The target is a hemerythrin-like domain-containing protein from the Cyanobacteriota/Melainabacteria group. The site is a stretch of helical surface and an adjoining loop, where exposed hydrophobic side chains are bordered by charged ones.

Target sequence: MDIFEYLAEEHNDIEEKLIELTDNYDTWSREKIFDHVKVVCDAIMGHLKKQQNILLNNLTQTTDLVALLKDAQDDRKKVEDEIGQLVMVHVDEPGYQEYLSNLLRVIEEHISFSKSFYAKLKANANPAELKKINDSLKEMVLHTSEYNAIQTQA

The starting design is a 68-residue minibinder: SRRRREIRRRIRLLRRLARRGAPFAEVRRVFREIMRLGDFGFSDDFEEFIRLALSIRAARLRRRRRRR

Predicted starting complex, target first:
Amino acid sequence: MDIFEYLAEEHNDIEEKLIELTDNYDTWSREKIFDHVKVVCDAIMGHLKKQQNILLNNLTQTTDLVALLKDAQDDRKKVEDEIGQLVMVHVDEPGYQEYLSNLLRVIEEHISFSKSFYAKLKANANPAELKKINDSLKEMVLHTSEYNAIQTQA
Amino acid sequence: SRRRREIRRRIRLLRRLARRGAPFAEVRRVFREIMRLGDFGFSDDFEEFIRLALSIRAARLRRRRRRR
């Protein structure tokens, strides 16, 4: 599994959680809705932080990549703004469902943007840097599995 | 940087307001100021900020449950 497949799997998980929230909004309690909002916001923040720190910060910013990285910054800003707007509203306020729908829309736009963006990175980024990134991802996943195995043995 | 220091100062203010149980309108005003200061890049400061905001909302929700 390479970094692009890893990040794309996170897209599916995040979108599924948001769709579940919006589909069950009328039947779930306010506490259950809010608990799931916390989970999905954590997932979004962790996803974009991994994209930035594991992928984007480890690429040399050549002329070919500068505009692409600016586009990614603009896309990230939209997601930041929607999360920020959502957390300013109480879950029991009449307009809350609209904020959830707006977050889902922005996430769908991020996923669509990311498909083109990852394809352009694959085509234009230094293959040796991508290999190092993918090797680091493999070590991170393996190290996490070893840590979890050690914790469960205790 | 000056912008990052200003963001951190406002996060500390948010934390103090939460501990004091300040009116949410005051909390929301400081929250909006932090968002206006700019692009966090999904940094540790942004994560701290969002988690703090969510914890403030959780505490309000629990207080309303106790009164009901």

The binder's third helix lies across target Phe34, Met45, Ile83 and Val87 and reaches the loop running from Val89 to Glu93, while its second helix covers target Gly84 and Met88. All structures and effects on binding here are computed, not measured. Each mutant is built on and compared with the reference, meaning the best design so far, and mutations are always in the binder.

## Mutant 1: Phe31→Met and Ser43→Gln

Together, Phe31→Met and Ser43→Gln are predicted to strengthen binding. In the second helix, Phe31 touches target Gly84, Val87 and Met88, and the slimmer methionine keeps only Met88. At the start of the third helix, Ser43 has no lasting partner, whereas the longer glutamine reaches target Gln52. Binder Phe42 meanwhile loses target Met45 and Leu48 and its backbone hydrogen bond to Glu80.

With so much lost, the contacts don't readily explain the gain, and neither mutation can be credited alone. Both are carried forward as the new reference.

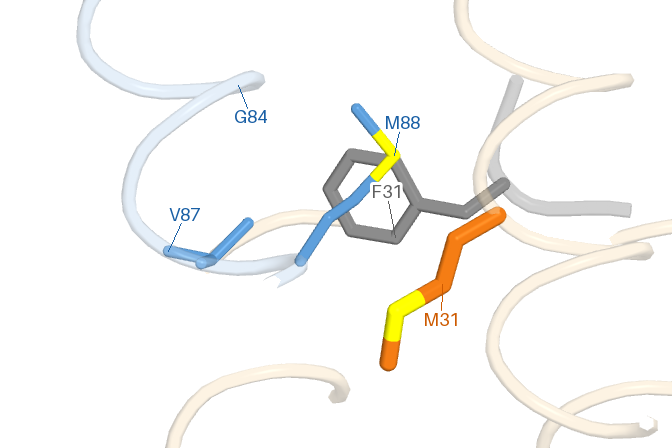
Phe31→Met beside target Gly84, Val87 and Met88, with the old side chain in gray, the new one in orange and target residues in blue. Throughout, dashed lines are the polar contacts of just the one model drawn; the text counts only contacts that most of the models share.

## Mutant 2: Met35→Pro and Ala58→Lys

The model finds the mutant with Met35→Pro and Ala58→Lys less likely to bind. Ala58, in the third helix, only grazes target Phe34, while lysine rests against that ring and forms salt bridges with target Glu31 and Asp35. In the second helix, position 35 trades target Gly84 for Met88, and binder Arg28 and Arg32 lose their contacts with Met88, Arg28 also giving up its salt bridge to target Glu93.

Proline lacks the amide hydrogen that helices rely on, so a disturbed second helix may outweigh the new salt bridges, though the mutations aren't tested separately. Neither is kept.

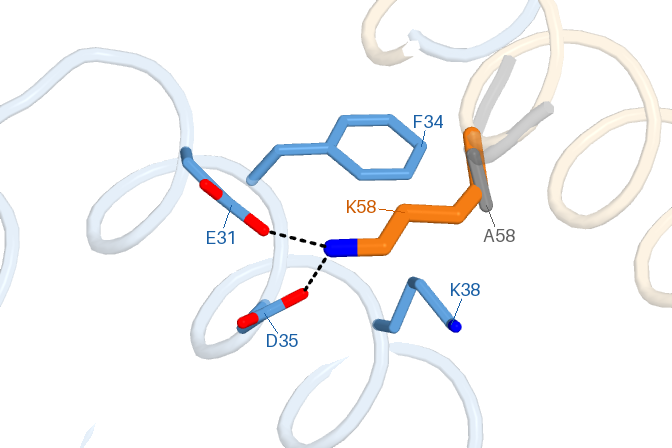
Ala58→Lys with target Glu31, Phe34, Asp35 and Lys38.

## Mutant 3: Arg57→His

Arg57→His is predicted to stabilize the complex by a large margin. From the third helix, the arginine contacts target Phe34, Val89 and His90 and hydrogen bonds to the backbone of Val87, Met88 and Val89. Histidine retains all of this except the bond to Met88, and it also nestles against Val87. Binder Phe49 now meets that valine too, while Gln43 leaves target Gln52.

A plausible reading is that the compact ring satisfies the target's backbone with less flexibility to give up, and lets the helix settle around Val87. This mutant becomes the reference.

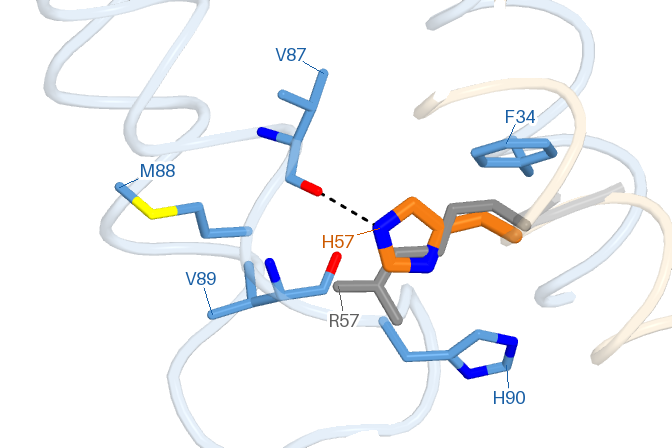
Arg57→His among target Phe34, Val87, Met88, Val89 and His90.

## Mutant 4: Met35→Arg

Met35→Arg leaves predicted binding about unchanged. Arginine preserves the methionine's contacts with target Gly84 and Met88, adds Gln85 and forms a salt bridge with Asp81. Elsewhere, binder Leu61 slips off target Phe34. An exposed salt bridge often earns little because water already solvates both charges well, which may be the case here. The reference keeps Met35.

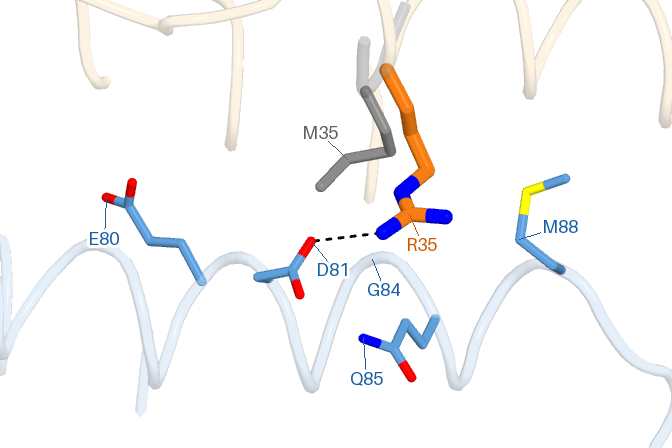
Met35→Arg near target Asp81, Gly84, Gln85 and Met88.

## Mutant 5: Leu61→Lys

Leu61→Lys is predicted to weaken binding. Leu61 sits late in the third helix against target Phe34 and Val91, and lysine abandons both for His90. Binder Phe49 also loses target Val87. The branched, nonpolar leucine probably covers this hydrophobic patch better than a flexible chain with a charged tip can, and it stays in the reference.

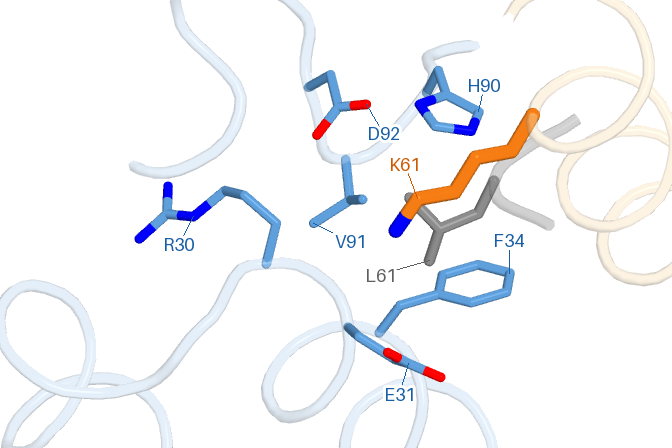
Leu61→Lys with target Phe34, His90, Val91 and their charged neighbors.

## Mutant 6: Met35→Arg and Leu61→Arg

Combining Met35→Arg with Leu61→Arg is predicted to destabilize the complex. Arg35 again adds target Gln85 to Gly84 and Met88, this time without a salt bridge. Arg61 keeps target Val91, reaches Arg30 and His90 and pairs with Asp92, but loses the leucine's contact with Phe34.

Since Met35→Arg alone makes little difference, suspicion falls on position 61, where more partners apparently don't make up for a poorer hydrophobic fit. The pair is dropped.

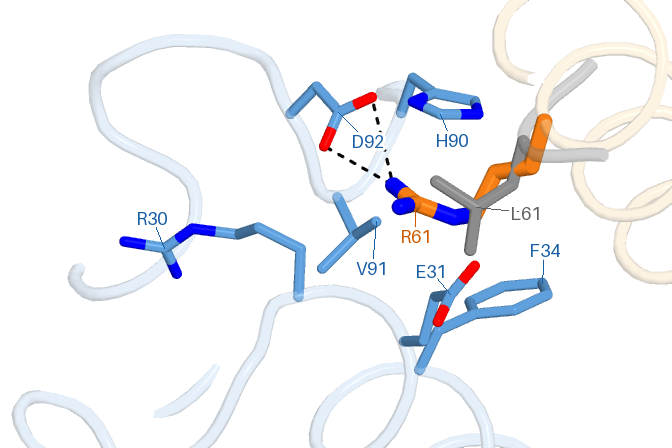
Leu61→Arg amid target Arg30, Phe34, His90, Val91 and Asp92.

## Mutant 7: Asp39→His and Arg51→His

With Asp39→His and Arg51→His, the design is about as likely to bind as the reference, by the model. Position 39, in the loop between the second and third helices, is marginal either way, brushing target Gln73 before and Asp81 after. In the third helix, Arg51 forms a salt bridge with target Asp42 and leans on Met45, while histidine offers just a hydrogen bond to Asp42.

Binder Asp44, Phe46 and Ile50 also lose touch with target Lys49, Ile83 and Met45, respectively. These contacts may be dispensable, or the mutations may offset each other. The reference is unchanged.

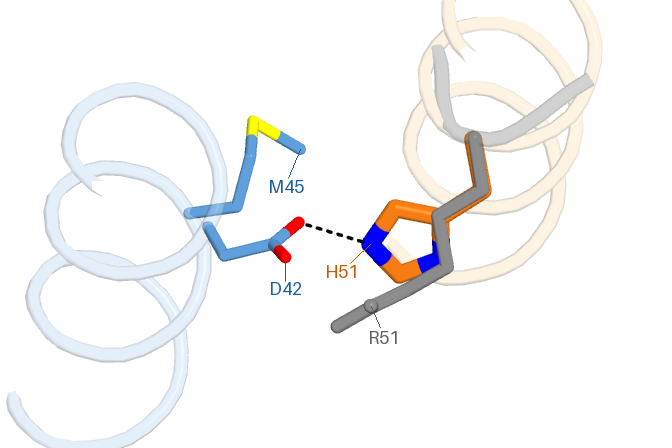
Arg51→His next to target Asp42 and Met45.

## Mutant 8: Phe46→Leu and Ala58→Pro

Phe46→Leu plus Ala58→Pro is predicted to weaken binding severely. Early in the third helix, Phe46 spans target Met45, Glu80 and Ile83, and leucine falls short of Ile83. Pro58 makes fuller contact with target Phe34 than alanine does, but its neighbor His57 loses target Val89 and His90. Binder Glu47 also comes away from Met45.

A proline in mid-helix could displace His57 while the smaller residue at 46 loosens the other end, but this mutant alone can't divide the blame. Neither mutation goes forward.

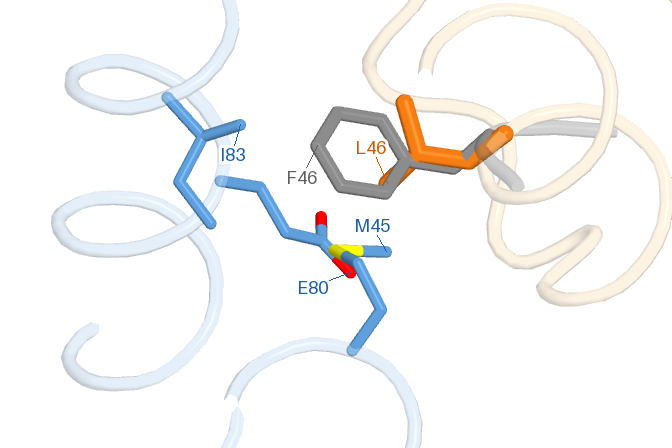
Phe46→Leu against target Met45, Glu80 and Ile83.

## Mutant 9: Leu61→Arg

On its own, Leu61→Arg makes the design less likely to bind, by the model. Arginine touches target Arg30 and Val91 and forms salt bridges with Glu31 and Asp92, yet Phe34 is again left behind, and binder Phe49 loses target Val87.

Every charged replacement at 61 gives up Phe34 and fares worse, which suggests that covering this ring is worth more than pairing with the surrounding acids. Leu61 is retained.

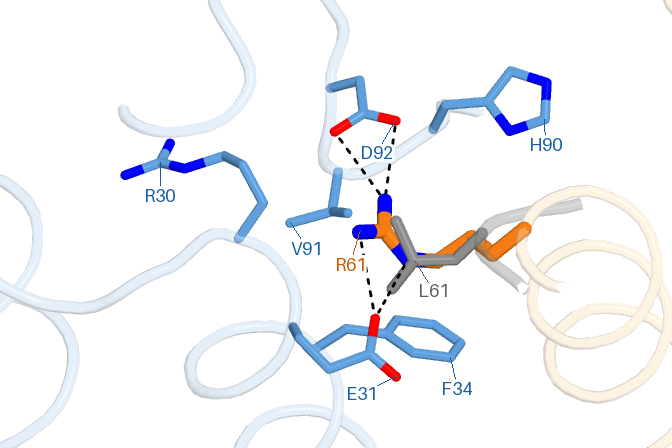
Leu61→Arg with target Arg30, Glu31, Phe34, Val91 and Asp92.

## Mutant 10: Phe24→His and Leu54→Ile

A less stable complex is predicted for Phe24→His with Leu54→Ile. In the second helix, position 24 exchanges a nonpolar contact with target Met88 for contact and a hydrogen bond with His90. In the third, Leu54 touches target Phe34, Lys38 and Val87, but isoleucine, which branches closer to the backbone, misses Val87. Binder Phe49 loses that valine as well.

Both mutations take hydrophobic cover from target Val87 or Met88, so either could be responsible. Both are discarded.

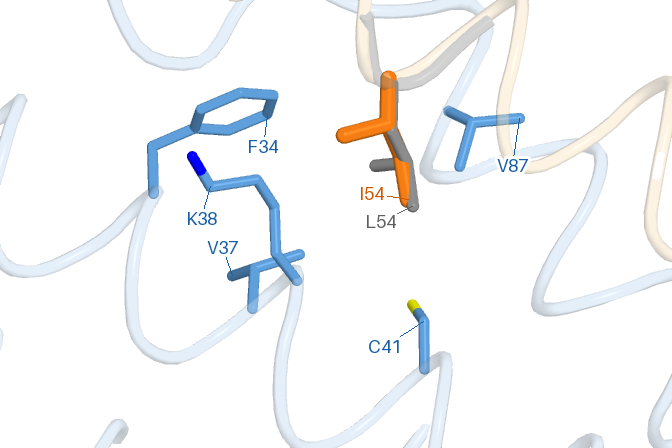
Leu54→Ile facing target Phe34, Val37, Lys38, Cys41 and Val87.

## Mutant 11: Phe46→His

Phe46→His is predicted to neither strengthen nor weaken binding appreciably. Histidine stays against target Met45 and Glu80, loses Ile83 and adds a hydrogen bond to the Glu80 backbone. Nearby, the backbone of binder Phe40 bonds to target Arg76, and binder Gln43 picks up target Gln52 and the backbone of Leu48.

Another flat aromatic ring seems able to stand in here, perhaps helped by the new polar contacts. With no clear gain, Phe46 remains.

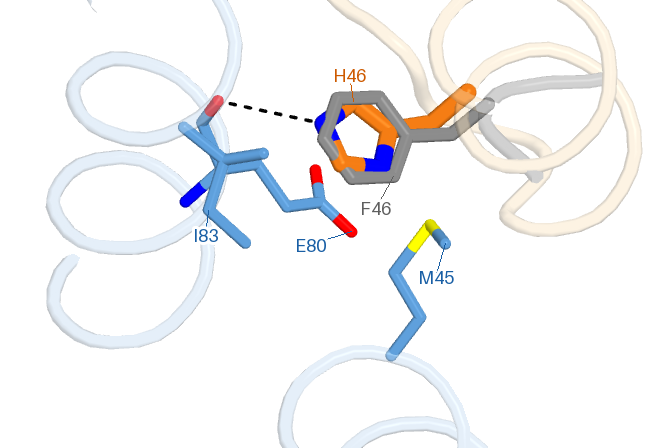
Phe46→His beside target Met45, Glu80 and Ile83.

## Mutant 12: His57→Phe

His57→Phe is predicted to destabilize the complex greatly. Phenylalanine touches everything histidine does, namely target Phe34, Val87, Val89 and His90, and adds Met88. However, it cannot hydrogen bond to the backbone of Val87 or Val89, and binder Phe49 loses its contact with Val87.

The likely lesson is that a ring alone isn't enough at 57. Covering polar backbone groups without offering them a partner is generally costly. The reference keeps His57.

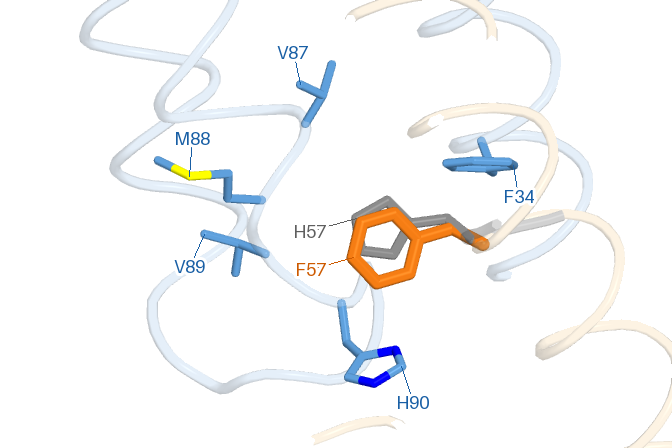
His57→Phe surrounded by target Phe34, Val87, Met88, Val89 and His90.

## Mutant 13: Arg65→Phe

Predicted stability hardly moves with Arg65→Phe. Near the end of the third helix, Arg65 lies along target Glu31 and forms a salt bridge with it, whereas phenylalanine merely skims it. That peripheral charge pair appears to contribute little.

Binder Phe49 loses target Val87 here too, so that loss by itself is a weak explanation for the earlier setbacks. The mutation is not adopted.

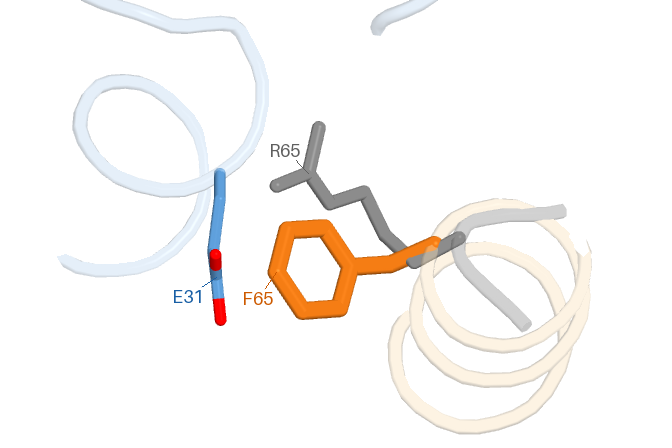
Arg65→Phe near target Glu31.

## Mutant 14: Phe46→Lys

Phe46→Lys leaves the design far less likely to bind, according to the model. Lysine stays with target Glu80 and forms a salt bridge to it, but gives up Met45 and Ile83. Binder Gln43 also loses target Lys49.

Histidine does without Ile83 at no clear cost, so the more probable trouble is losing Met45 and bringing a charge into a partly hydrophobic spot. Phe46 stays.

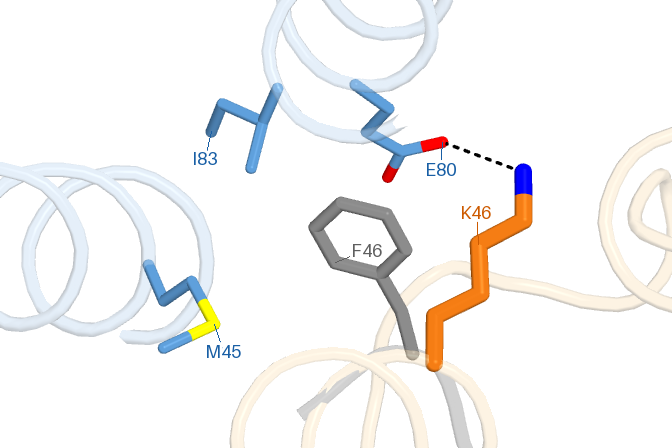
Phe46→Lys with target Met45, Glu80 and Ile83.

## Mutant 15: Phe40→Asp and His57→Asn

The pairing of Phe40→Asp and His57→Asn has little predicted effect on binding. Loop residue 40 remains on the fringe, glancing off target Arg76 and Glu80 before and Gln73 after. Asn57 has less contact with target Val87 and Val89 than histidine, but keeps Phe34, His90 and the hydrogen bond to the Val87 backbone, and its own backbone bonds to His90. Binder Gln43 and Asp44 both lose target Lys49.

This fits the idea that 57 needs a compact hydrogen-bonding side chain, although Asp40 could mask an effect. Neither mutation is taken up.

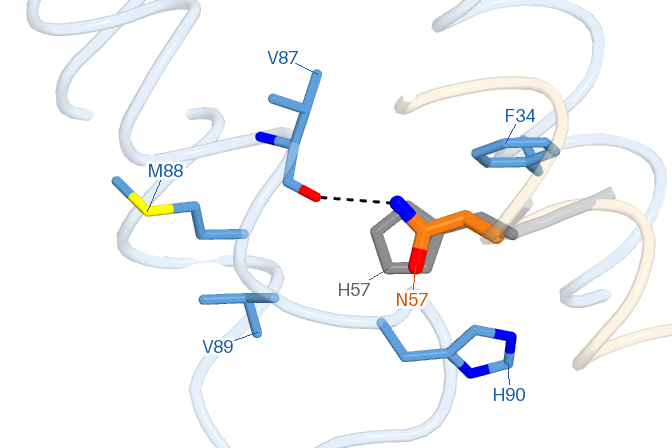
His57→Asn alongside target Phe34, Val87, Val89 and His90.

## Mutant 16: Phe46→Leu

Taken alone, Phe46→Leu is predicted to weaken binding. Leucine holds on to target Glu80 but loses Met45 and Ile83, and binder Glu47 loses Met45 too. Being hydrophobic seems insufficient without the reach and flat face of a ring.

The penalty is smaller than in mutant 8, implying that Ala58→Pro adds harm there. The reference stands.

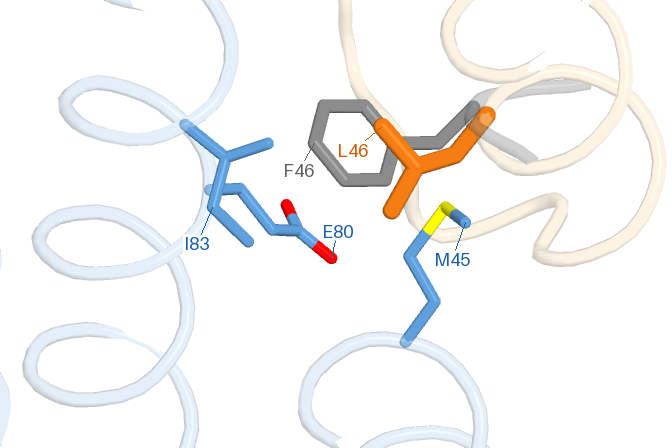
Phe46→Leu shown with target Met45, Glu80 and Ile83.

## Mutant 17: Phe46→Met and Leu54→Tyr

Phe46→Met with Leu54→Tyr is predicted to destabilize the complex sharply. Met46 keeps no consistent contact with the target, giving up Met45, Glu80 and Ile83, and binder Glu47 again leaves Met45. Tyr54 retains the leucine's contacts with target Phe34, Lys38 and Val87 and extends to Cys41.

Losing the ring at 46 matches the earlier pattern, but the bulky tyrosine might also prop the helix away, and neither is tested alone. Both are rejected.

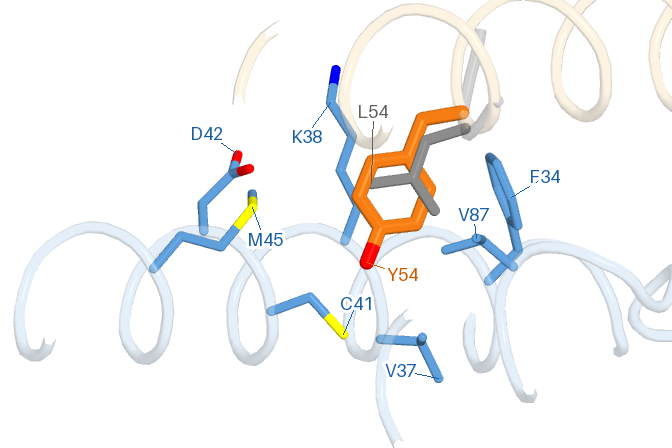
Leu54→Tyr among target Phe34, Lys38, Cys41, Met45 and Val87.

## The resulting design

The best design overall is mutant 3, which carries Phe31→Met, Ser43→Gln and Arg57→His and is, by the model, far more likely to bind than the start.

Final sequence: SRRRREIRRRIRLLRRLARRGAPFAEVRRVMREIMRLGDFGFQDDFEEFIRLALSIHAARLRRRRRRR

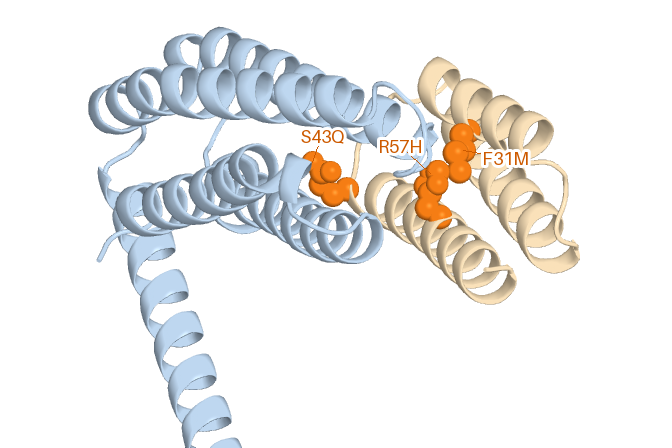
The whole final complex, with the target in pale blue, the binder in pale orange and the side chains that differ from the start as orange spheres.

## What this target wants

The predictions favor an unbroken helix that lays binder positions 46, 50, 54, 57 and 61 along target Met45, Ile83, Val87, Phe34 and Val91. At 57 they favor a compact polar side chain that hydrogen bonds to the target backbone around Val87: histidine does far better than arginine or phenylalanine, and asparagine may serve. At 46 they favor an aromatic ring, phenylalanine or histidine, against target Met45 and Glu80, and at 61 a nonpolar residue such as leucine covering Phe34 and Val91. Binder Ile50, Leu54 and Phe24 look worth keeping, though the first is never mutated and the others change only in double mutants.

Binder positions 39, 40 and 65 appear more tolerant, and 35 accepts arginine. The predictions argue against proline within the contacting helices, a purely nonpolar ring at 57, and trading hydrophobic contact at 46 or 61 for a positive charge, even one that gains a salt bridge.